The target was a PH domain-containing protein from Collinsella.

Target sequence: MDLTRIDNNTLLFQDKGSGRFKDVKVYPNRIEVLKKGTFGGKHTEIVYLKDITGINRIKGCDVFLRNRLLTACVFSLSSRAKAQEFVNALNMVM

Starting nanobody binder, numbered sequentially along the chain: EVQLVESGGGLVQPGRSLTLSCAASGFTVSDSPMGWYRQAPGKQRELVAAINRNYILYADSVKGRFTISRDNAKNSIYLQMNSLRPEDTALYYCARIVIDPDYNGYYVWGQGTQVTVSS

Structure prediction before any mutation:
């Protein structure tokens, strides 16, 4: 039996996103997103998967995740197909 | 004891097809994310395709050409490789993906099966 530790910097999924989402990346332990803020600047947000308790639904291009605080995290992907791929990637590591 | 045994590799001409098989023992393939990875000489091992329950993920370079599948009765996963290209030449590994609650996980690897696509 040959074992190697998962490298948490291995990119599993990437999409350009839509709306305020300008880049959406999935790594084994986290989601990194580049967002356009209310005042036009861009910033990176990190959502650690240990803080996510489930995938609520896909609605159009949007994926709704449930966090430990019982509030929804919403991610807008560039297409329905990319939203499904995002969910598929999350299901490999959750 | 967990074991993964790959088979089905070989030498084929470009445009041809191969089917890889991975027989698992020591665990149930339907209970674990499973995948196919490949490693070409001088390159890092990369994901080709993965399956967990009804969720499937493919690398962009193989979409539309490769198909991952699972046969629960045989406790096996497969990779159907169509329209093979020289760039697909690599040692192909079956993997079980093991995630712990802290998202610190590991891969369990088979021995690999060589696929060579050459004129």
């Amino acid at each position: 039996m040959d074992l190697t530790r998962i490298d948490n910097n291995t990119l599993l999924f990437q999409d350009k996103g839509s709306g305020r989402f300008k880049d959406v990346k999935v790594y084994p332990n986290r989601i990194e997103v580049l967002k356009k803020g209310t005042f036009g600047g861009k910033h990176t947000e990190i959502v650690y998967l240990k803080d996510i308790t489930g995938i609520n639904r896909i609605k159009g291009c949007d994926v709704f995740l449930r966090n430990r605080l019982l509030t929804a995290c919403v991610f807008s992907l560039s297409s329905r197909a990319k939203a499904q791929e995002f969910v598929n990637a999350l299901n490999m590591v959750m | 004891e967990v074991q993964l045994v790959e088979s089905g590799g070989g030498l084929v001409q470009p445009g041809r097809s191969l089917t890889l098989s991975c027989a698992a023992s020591g665990f149930t393939v339907s209970d674990s994310p499973m995948g196919w990875y490949r490693q070409a000489p001088g390159k890092q091992r990369e994901l080709v395709a993965a399956i967990n329950r009804n969720y499937i993920l493919y690398a962009d370079s193989v979409k539309g050409r490769f198909t991952i599948s699972r046969d629960n009765a045989k406790n096996s996963i497969y990779l159907q490789m169509n329209s093979l290209r020289p760039e697909d030449t690599a040692l192909y590994y079956c993997a079980r993906i093991v995630i712990d609650p802290d998202y610190n996980g590991y891969y369990v690897w088979g021995q690999g099966t060589q696929v060579t696509v050459s004129s």

All structures and binding outcomes below were computed predictions, not measurements.

## Step 1: Tyr107

In the binder's CDR3, tyrosine 107 was changed to histidine. The tyrosine had rested against target Ile6 and shared a backbone hydrogen bond with target Thr4. Set against the starting design, the variant was predicted to be a weaker binder. It could not be placed reliably on the target, leaving the cause uncertain, and the starting design remained the parent.

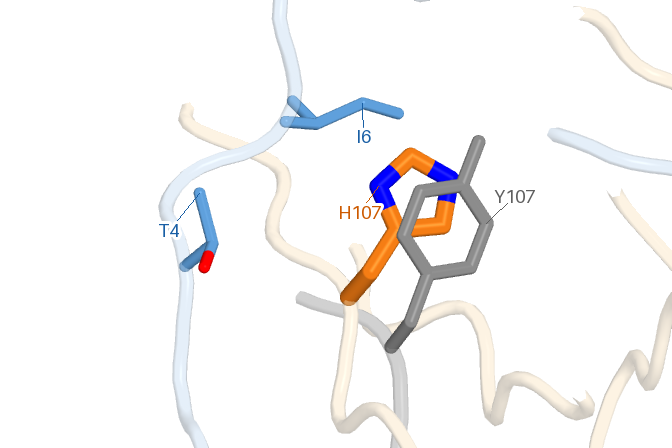
Tyrosine 107 to histidine, with the old side chain in gray, the new one in orange and target Thr4 and Ile6 in blue. Throughout, dashed lines are the polar contacts of just the one model drawn; only those that persist from model to model count as bonds in the text.

## Step 2: Gly105

Glycine 105 in CDR3, whose backbone was hydrogen-bonded to that of target Ile6, was changed to alanine. The substitution seemed to help predicted binding greatly, and this variant became the parent.

Ala105 made backbone hydrogen bonds to target Asp7 and Asn8 and lay against target Pro28. Binder framework residues Tyr37 and Leu47 gained contact with target Thr10 and Leu12, respectively, and binder Asn52 gained a hydrogen bond to the backbone of target Met92. Binder Arg53 lost its hydrogen bond to target Asn91, and binder Tyr107 left target Thr4 and Ile6. Alanine adds a methyl group and restricts the backbone, which may have settled the loop into a better position.

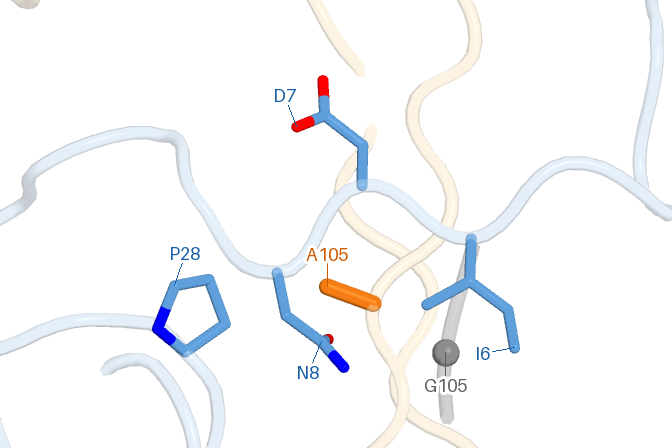
Glycine 105 to alanine, with target Ile6, Asp7, Asn8 and Pro28.

## Step 3: Tyr107 with Ala105

Tyrosine 107 to histidine was repeated in the new parent, where the tyrosine touched target Asp7 and Thr10. The computed effect on binding was unfavorable, and the parent was kept. His107 retained only the Thr10 contact, and binder Val2 lost contact with target Met1. The smaller ring may have covered this surface less well.

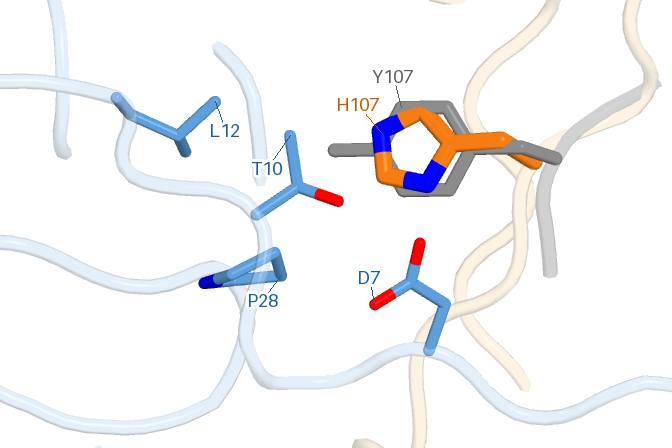
Tyrosine 107 to histidine, with target Asp7, Thr10, Leu12 and Pro28.

## Step 4: Tyr55, Leu57, Asn104 and Ala105

This step changed tyrosine 55 and leucine 57 to asparagine in CDR2, and asparagine 104 to tyrosine and alanine 105 to asparagine in CDR3. Tyr55 had touched target Asn91, and Leu57 target Glu85 and Ala89. Both CDR3 residues had hydrogen-bonded to target Asn8.

Relative to the parent, predicted affinity was sharply lowered, and the set was dropped. No dependable binding geometry emerged. Lost nonpolar contact or crowding in CDR3 could have contributed, but these effects could not be separated.

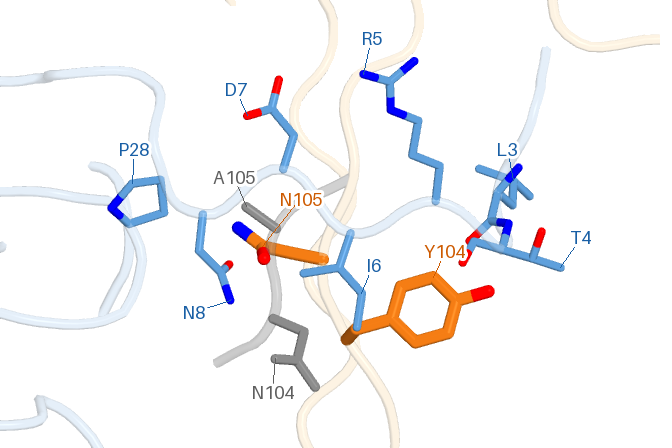
Alanine 105 to asparagine and asparagine 104 to tyrosine, overlaid on the parent's pose beside target Leu3 through Asn8 and Pro28.

## Step 5: Asn52

Asparagine 52 in CDR2 was changed to tryptophan. It had lain against target Met92 and hydrogen-bonded to the target backbone at Asn91 and Met92. According to the model, the substitution likely diminished binding severely, so Asn52 stayed. The variant's position on the target was unresolved. A bulky indole probably could neither fit this site nor reproduce the small amide's hydrogen bonds.

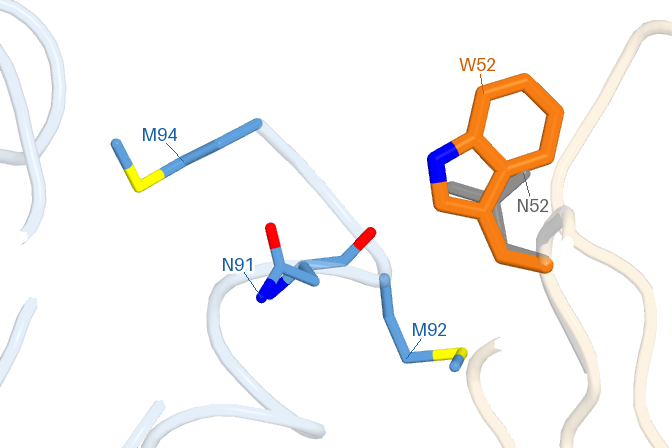
Asparagine 52 to tryptophan, overlaid on the parent's pose beside target Asn91, Met92 and Met94.

## Step 6: Ser32

Serine 32, a CDR1 residue with no persistent target contact, was changed to asparagine. Modelled affinity fell relative to the parent, which was retained. Asn32 made no lasting contact either. Binder Val2 lost its contact with target Met1, but the local contacts did not explain the decline.

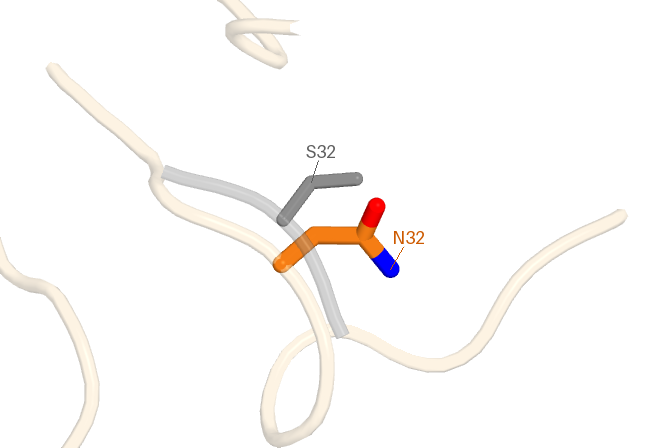
Serine 32 to asparagine, with no target residue near enough to be drawn.

## Step 7: Ala50

Alanine 50 in CDR2, which sat against target Met92, was changed to leucine. The variant was predicted to be a much weaker binder than the parent and was set aside. It yielded no reliable complex. Although leucine is chemically compatible with methionine, the space here probably accommodated little more than a methyl group.

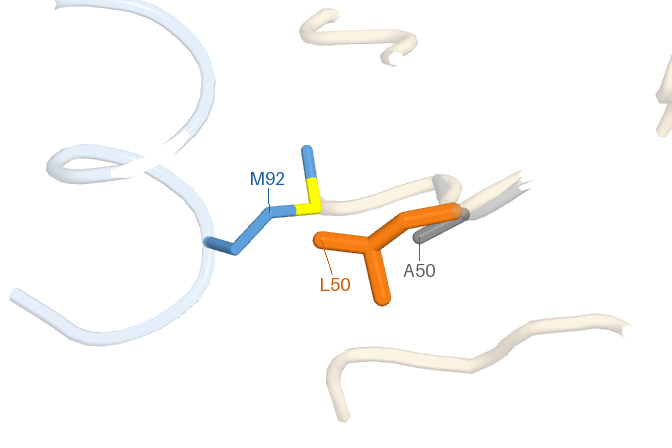
Alanine 50 to leucine, overlaid on the parent's pose beside target Met92.

## Step 8: Arg53, Tyr55, Ile56 and Asn104

The binder substitutions were arginine 53 to lysine, tyrosine 55 to phenylalanine, isoleucine 56 to threonine and asparagine 104 to proline. Arg53 had grazed target Asn91 and Met94, Tyr55 had touched target Asn91, and the Ile56 backbone had hydrogen-bonded to target Asn88. Asn104 had engaged target Ile6 and Asn8.

Together they seemed to hurt predicted binding badly, and none was kept. The model could not place the variant with confidence. Proline removes the side-chain amide and constrains the backbone, making it a plausible but unproven contributor.

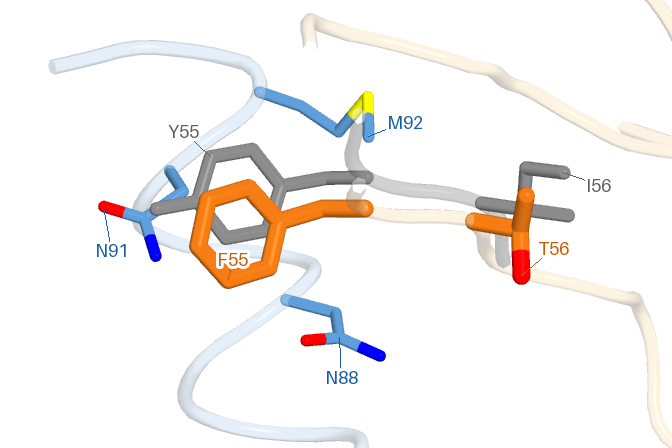
Tyrosine 55 to phenylalanine and isoleucine 56 to threonine, with target Asn88, Asn91 and Met92.

## Step 9: Pro33, Arg53, Tyr103 and Asn104

Proline 33 to valine and tyrosine 103 to glycine were combined with arginine 53 to lysine and asparagine 104 to proline. Binder Pro33 had only brushed target Met92, whereas binder Tyr103 had spanned target Asn29, Leu49, Lys50 and Met94.

The computed effect was strongly unfavorable, and the parent stood. No trustworthy arrangement was obtained. Removing the broad Tyr103 ring may have been costly, although the variant also shared two substitutions with the previous one.

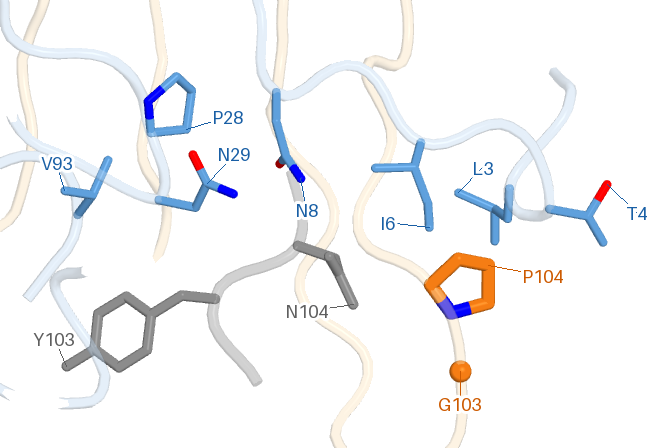
Tyrosine 103 to glycine and asparagine 104 to proline, overlaid on the parent's pose near target Ile6, Asn8, Pro28 and Asn29.

## Step 10: Leu57

Binder leucine 57, which contacted Glu85 and Ala89 on a target helix, was changed to asparagine alone. Predicted affinity was greatly lowered, so leucine was retained. The new contacts could not be established. Because asparagine is similar in size but polar, the result suggested a need for nonpolar contact here. This substitution might also have accounted for the loss in step 4.

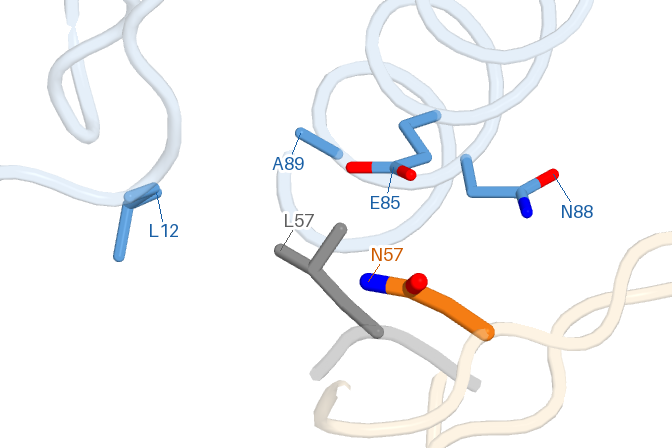
Leucine 57 to asparagine, with target Leu12, Glu85, Asn88 and Ala89.

## Step 11: Ile51, Asn52, Leu57 and Val108

The binder received isoleucine 51 to aspartate, asparagine 52 to tyrosine, leucine 57 to tyrosine and valine 108 to isoleucine. Ile51 had made glancing contact with target Met92, as had Val108 with target Met1 and Leu3. Asn52 and Leu57 had both engaged the target helix.

The model indicated that the set likely diminished binding by a wide margin, and it was discarded. No clear binding mode was found. An aromatic ring at position 52 may have clashed, as proposed for tryptophan, but its contribution was not isolated.

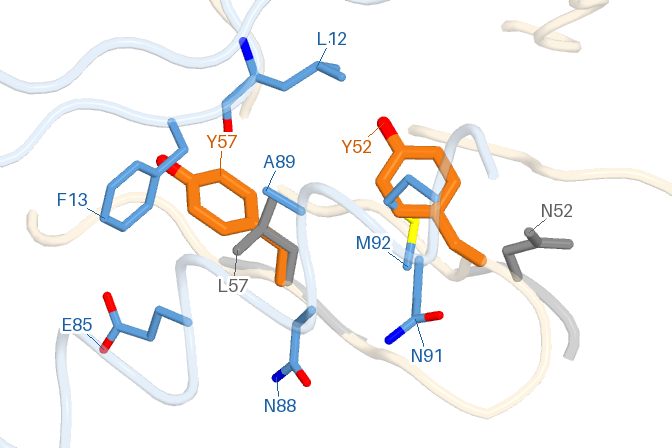
Asparagine 52 and leucine 57 to tyrosine, overlaid on the parent's pose near target Leu12, Glu85, Ala89, Asn91 and Met92.

## Step 12: Asn52, Ile99, Tyr103 and Ala105

Binder asparagine 52 and alanine 105 were changed to tyrosine, and isoleucine 99 and tyrosine 103 to glutamine. Asn52 had bonded to the target backbone, Ala105 had met target Pro28, Ile99 had touched target Val93, and Tyr103 had covered the patch around target Leu49.

Expected affinity fell steeply, leaving the parent in place. The modelled complex was too uncertain to interpret. The set plausibly crowded two compact sites while removing nonpolar surface from two others.

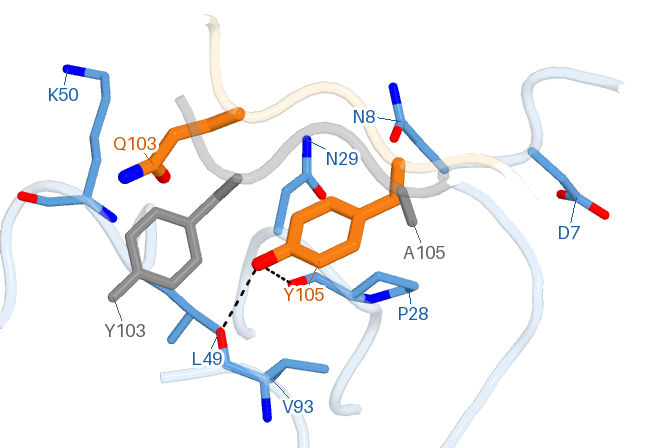
Alanine 105 to tyrosine and tyrosine 103 to glutamine, near target Asp7, Asn8, Pro28, Asn29, Leu49 and Lys50.

## Step 13: Ile56, Asn104, Ala105 and Tyr107

This step changed binder isoleucine 56 to threonine, asparagine 104 to aspartate, alanine 105 to isoleucine and tyrosine 107 to histidine. Ile56 had bonded through its backbone to target Asn88, while the others had lined target Ile6 through Asn8, Thr10 and Pro28.

The variant was computed to be a far weaker binder and was not carried forward. Its placement was unreliable. Extra bulk at position 105 or a negative charge near target Asp7 were possible causes, neither tested alone in this step.

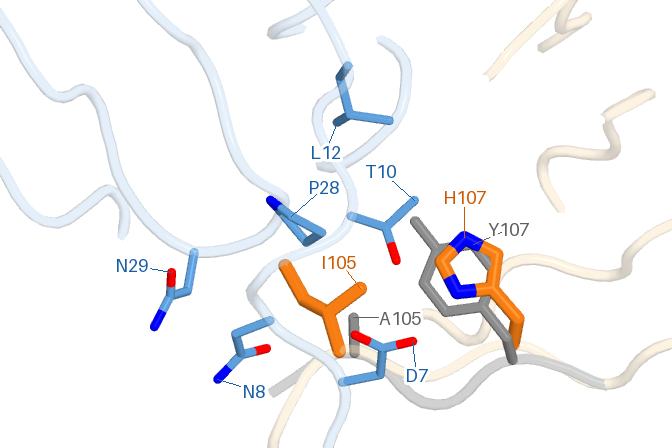
Alanine 105 to isoleucine and tyrosine 107 to histidine, overlaid on the parent's pose near target Asp7, Asn8, Thr10 and Pro28.

## Step 14: Ala105

Binder alanine 105, in contact with target Asp7, Asn8 and Pro28, was changed to glutamate. This seemed to hurt predicted binding, and alanine was kept. The binder adopted a different pose, with Glu105 lying along target Gly37 through His43 and hydrogen-bonding mainly to the backbone there. The relocation suggested that a long, charged side chain did not suit the original site, and the new bonds apparently did not compensate.

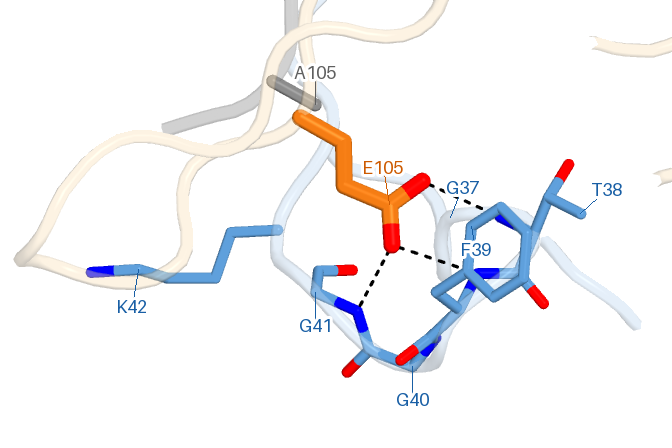
Alanine 105 to glutamate, with the parent overlaid on the new pose beside target Gly37 through Lys42.

## Step 15: Ala50, Tyr55, Tyr103 and Tyr106

The binder substitutions were alanine 50 to threonine, tyrosine 55 to glutamate, tyrosine 103 to alanine and tyrosine 106 to arginine. Ala50 and Tyr55 had touched target Met92 and Asn91, respectively. Tyr103 had covered the target's Leu49 patch, and Tyr106 had lain across target Leu3, Arg5 and Ile6.

The modelled effect was highly unfavorable, and the parent was unchanged. No well-defined complex resulted. Losing three aromatic rings probably stripped away much of the contact surface, though no single substitution could be blamed.

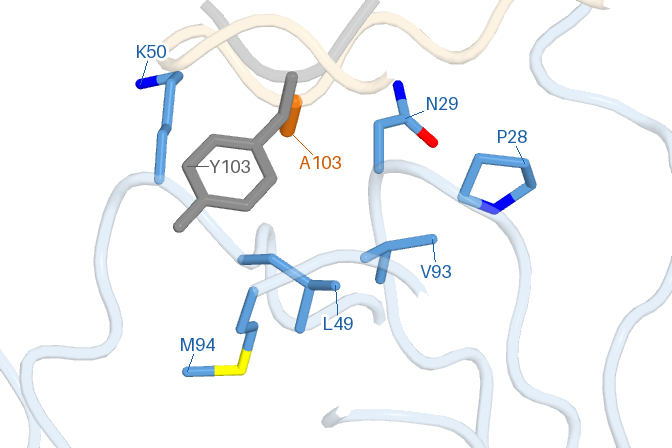
Tyrosine 103 to alanine, overlaid on the parent's pose near target Asn29, Leu49, Lys50 and Met94.

## Step 16: Pro33, Leu57, Val98 and Tyr107

Binder proline 33, leucine 57 and valine 98 were each changed to isoleucine, and tyrosine 107 to histidine. Pro33 had grazed target Met92, Leu57 had touched target Glu85 and Ala89, Val98 had lacked any stable target contact, and Tyr107 had met target Asp7 and Thr10. Predicted affinity was greatly raised, and the variant became the parent.

Ile33 now rested on target Met92, and Ile57 on target Leu12, Asn88 and Met92. Ile98 only skimmed target Met1 and Leu3, while His107 touched target Asp7. Target Thr10 gained a hydrogen bond from binder Tyr37 and a contact with binder Leu47. Binder Tyr55 gained a hydrogen bond to target Asn91, and binder Ile56 lost its bond to target Asn88.

Closer nonpolar enclosure of target Met92 was a plausible explanation, although no substitution could be credited individually. His107, unfavorable twice on its own, may have been either offset or better accommodated here.

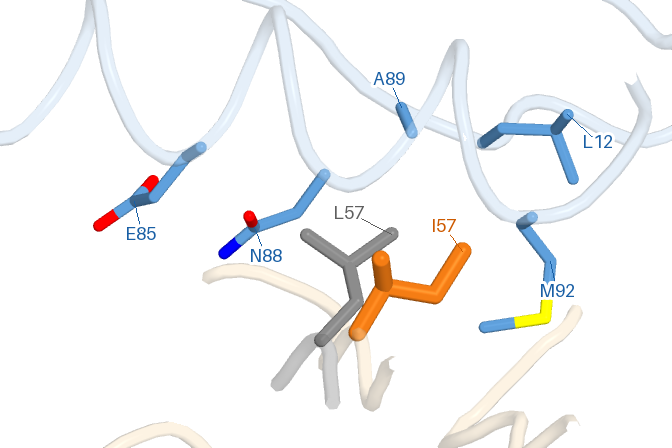
Leucine 57 to isoleucine, with target Leu12, Glu85, Asn88, Ala89 and Met92.

## Final design and target preferences

The step 16 variant was the best design overall, predicted to bind far better than the start and modelled with a confident interface. It carried Ala105 from step 2 together with Ile33, Ile57, Ile98 and His107.

Final sequence: EVQLVESGGGLVQPGRSLTLSCAASGFTVSDSIMGWYRQAPGKQRELVAAINRNYIIYADSVKGRFTISRDNAKNSIYLQMNSLRPEDTALYYCARIIIDPDYNAYHVWGQGTQVTVSS

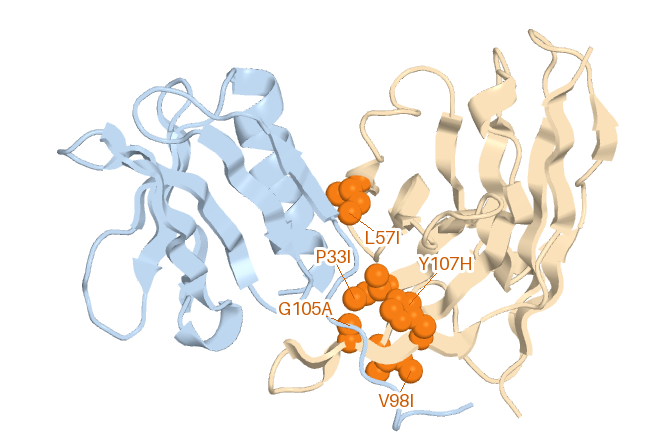
The final complex, with the target in pale blue, the binder in pale orange and side chains differing from the start as orange spheres.

The predictions favored a close, largely nonpolar fit around target Met92. On the binder, this meant a small alanine at position 50, an aliphatic side chain at 57 and, in the best combination, isoleucine at 33. Binder Asn52 and Tyr55 added hydrogen bonds to the same helix, while framework Tyr37 and Leu47 covered target Thr10 and Leu12.

In CDR3, the favored arrangement placed alanine at 105 against target Pro28, with its backbone bonded to target Asp7 and Asn8 and Asn104 also bonded to Asn8. Binder Ile99, Tyr103 and Tyr106 supplied nonpolar and aromatic surface, although these and Asn104 were only ever replaced in combinations.

The predictions disfavored added bulk at binder positions 50 and 52, polar asparagine at 57, glycine or glutamate at 105, asparagine at 32, and histidine at 107 as a lone substitution.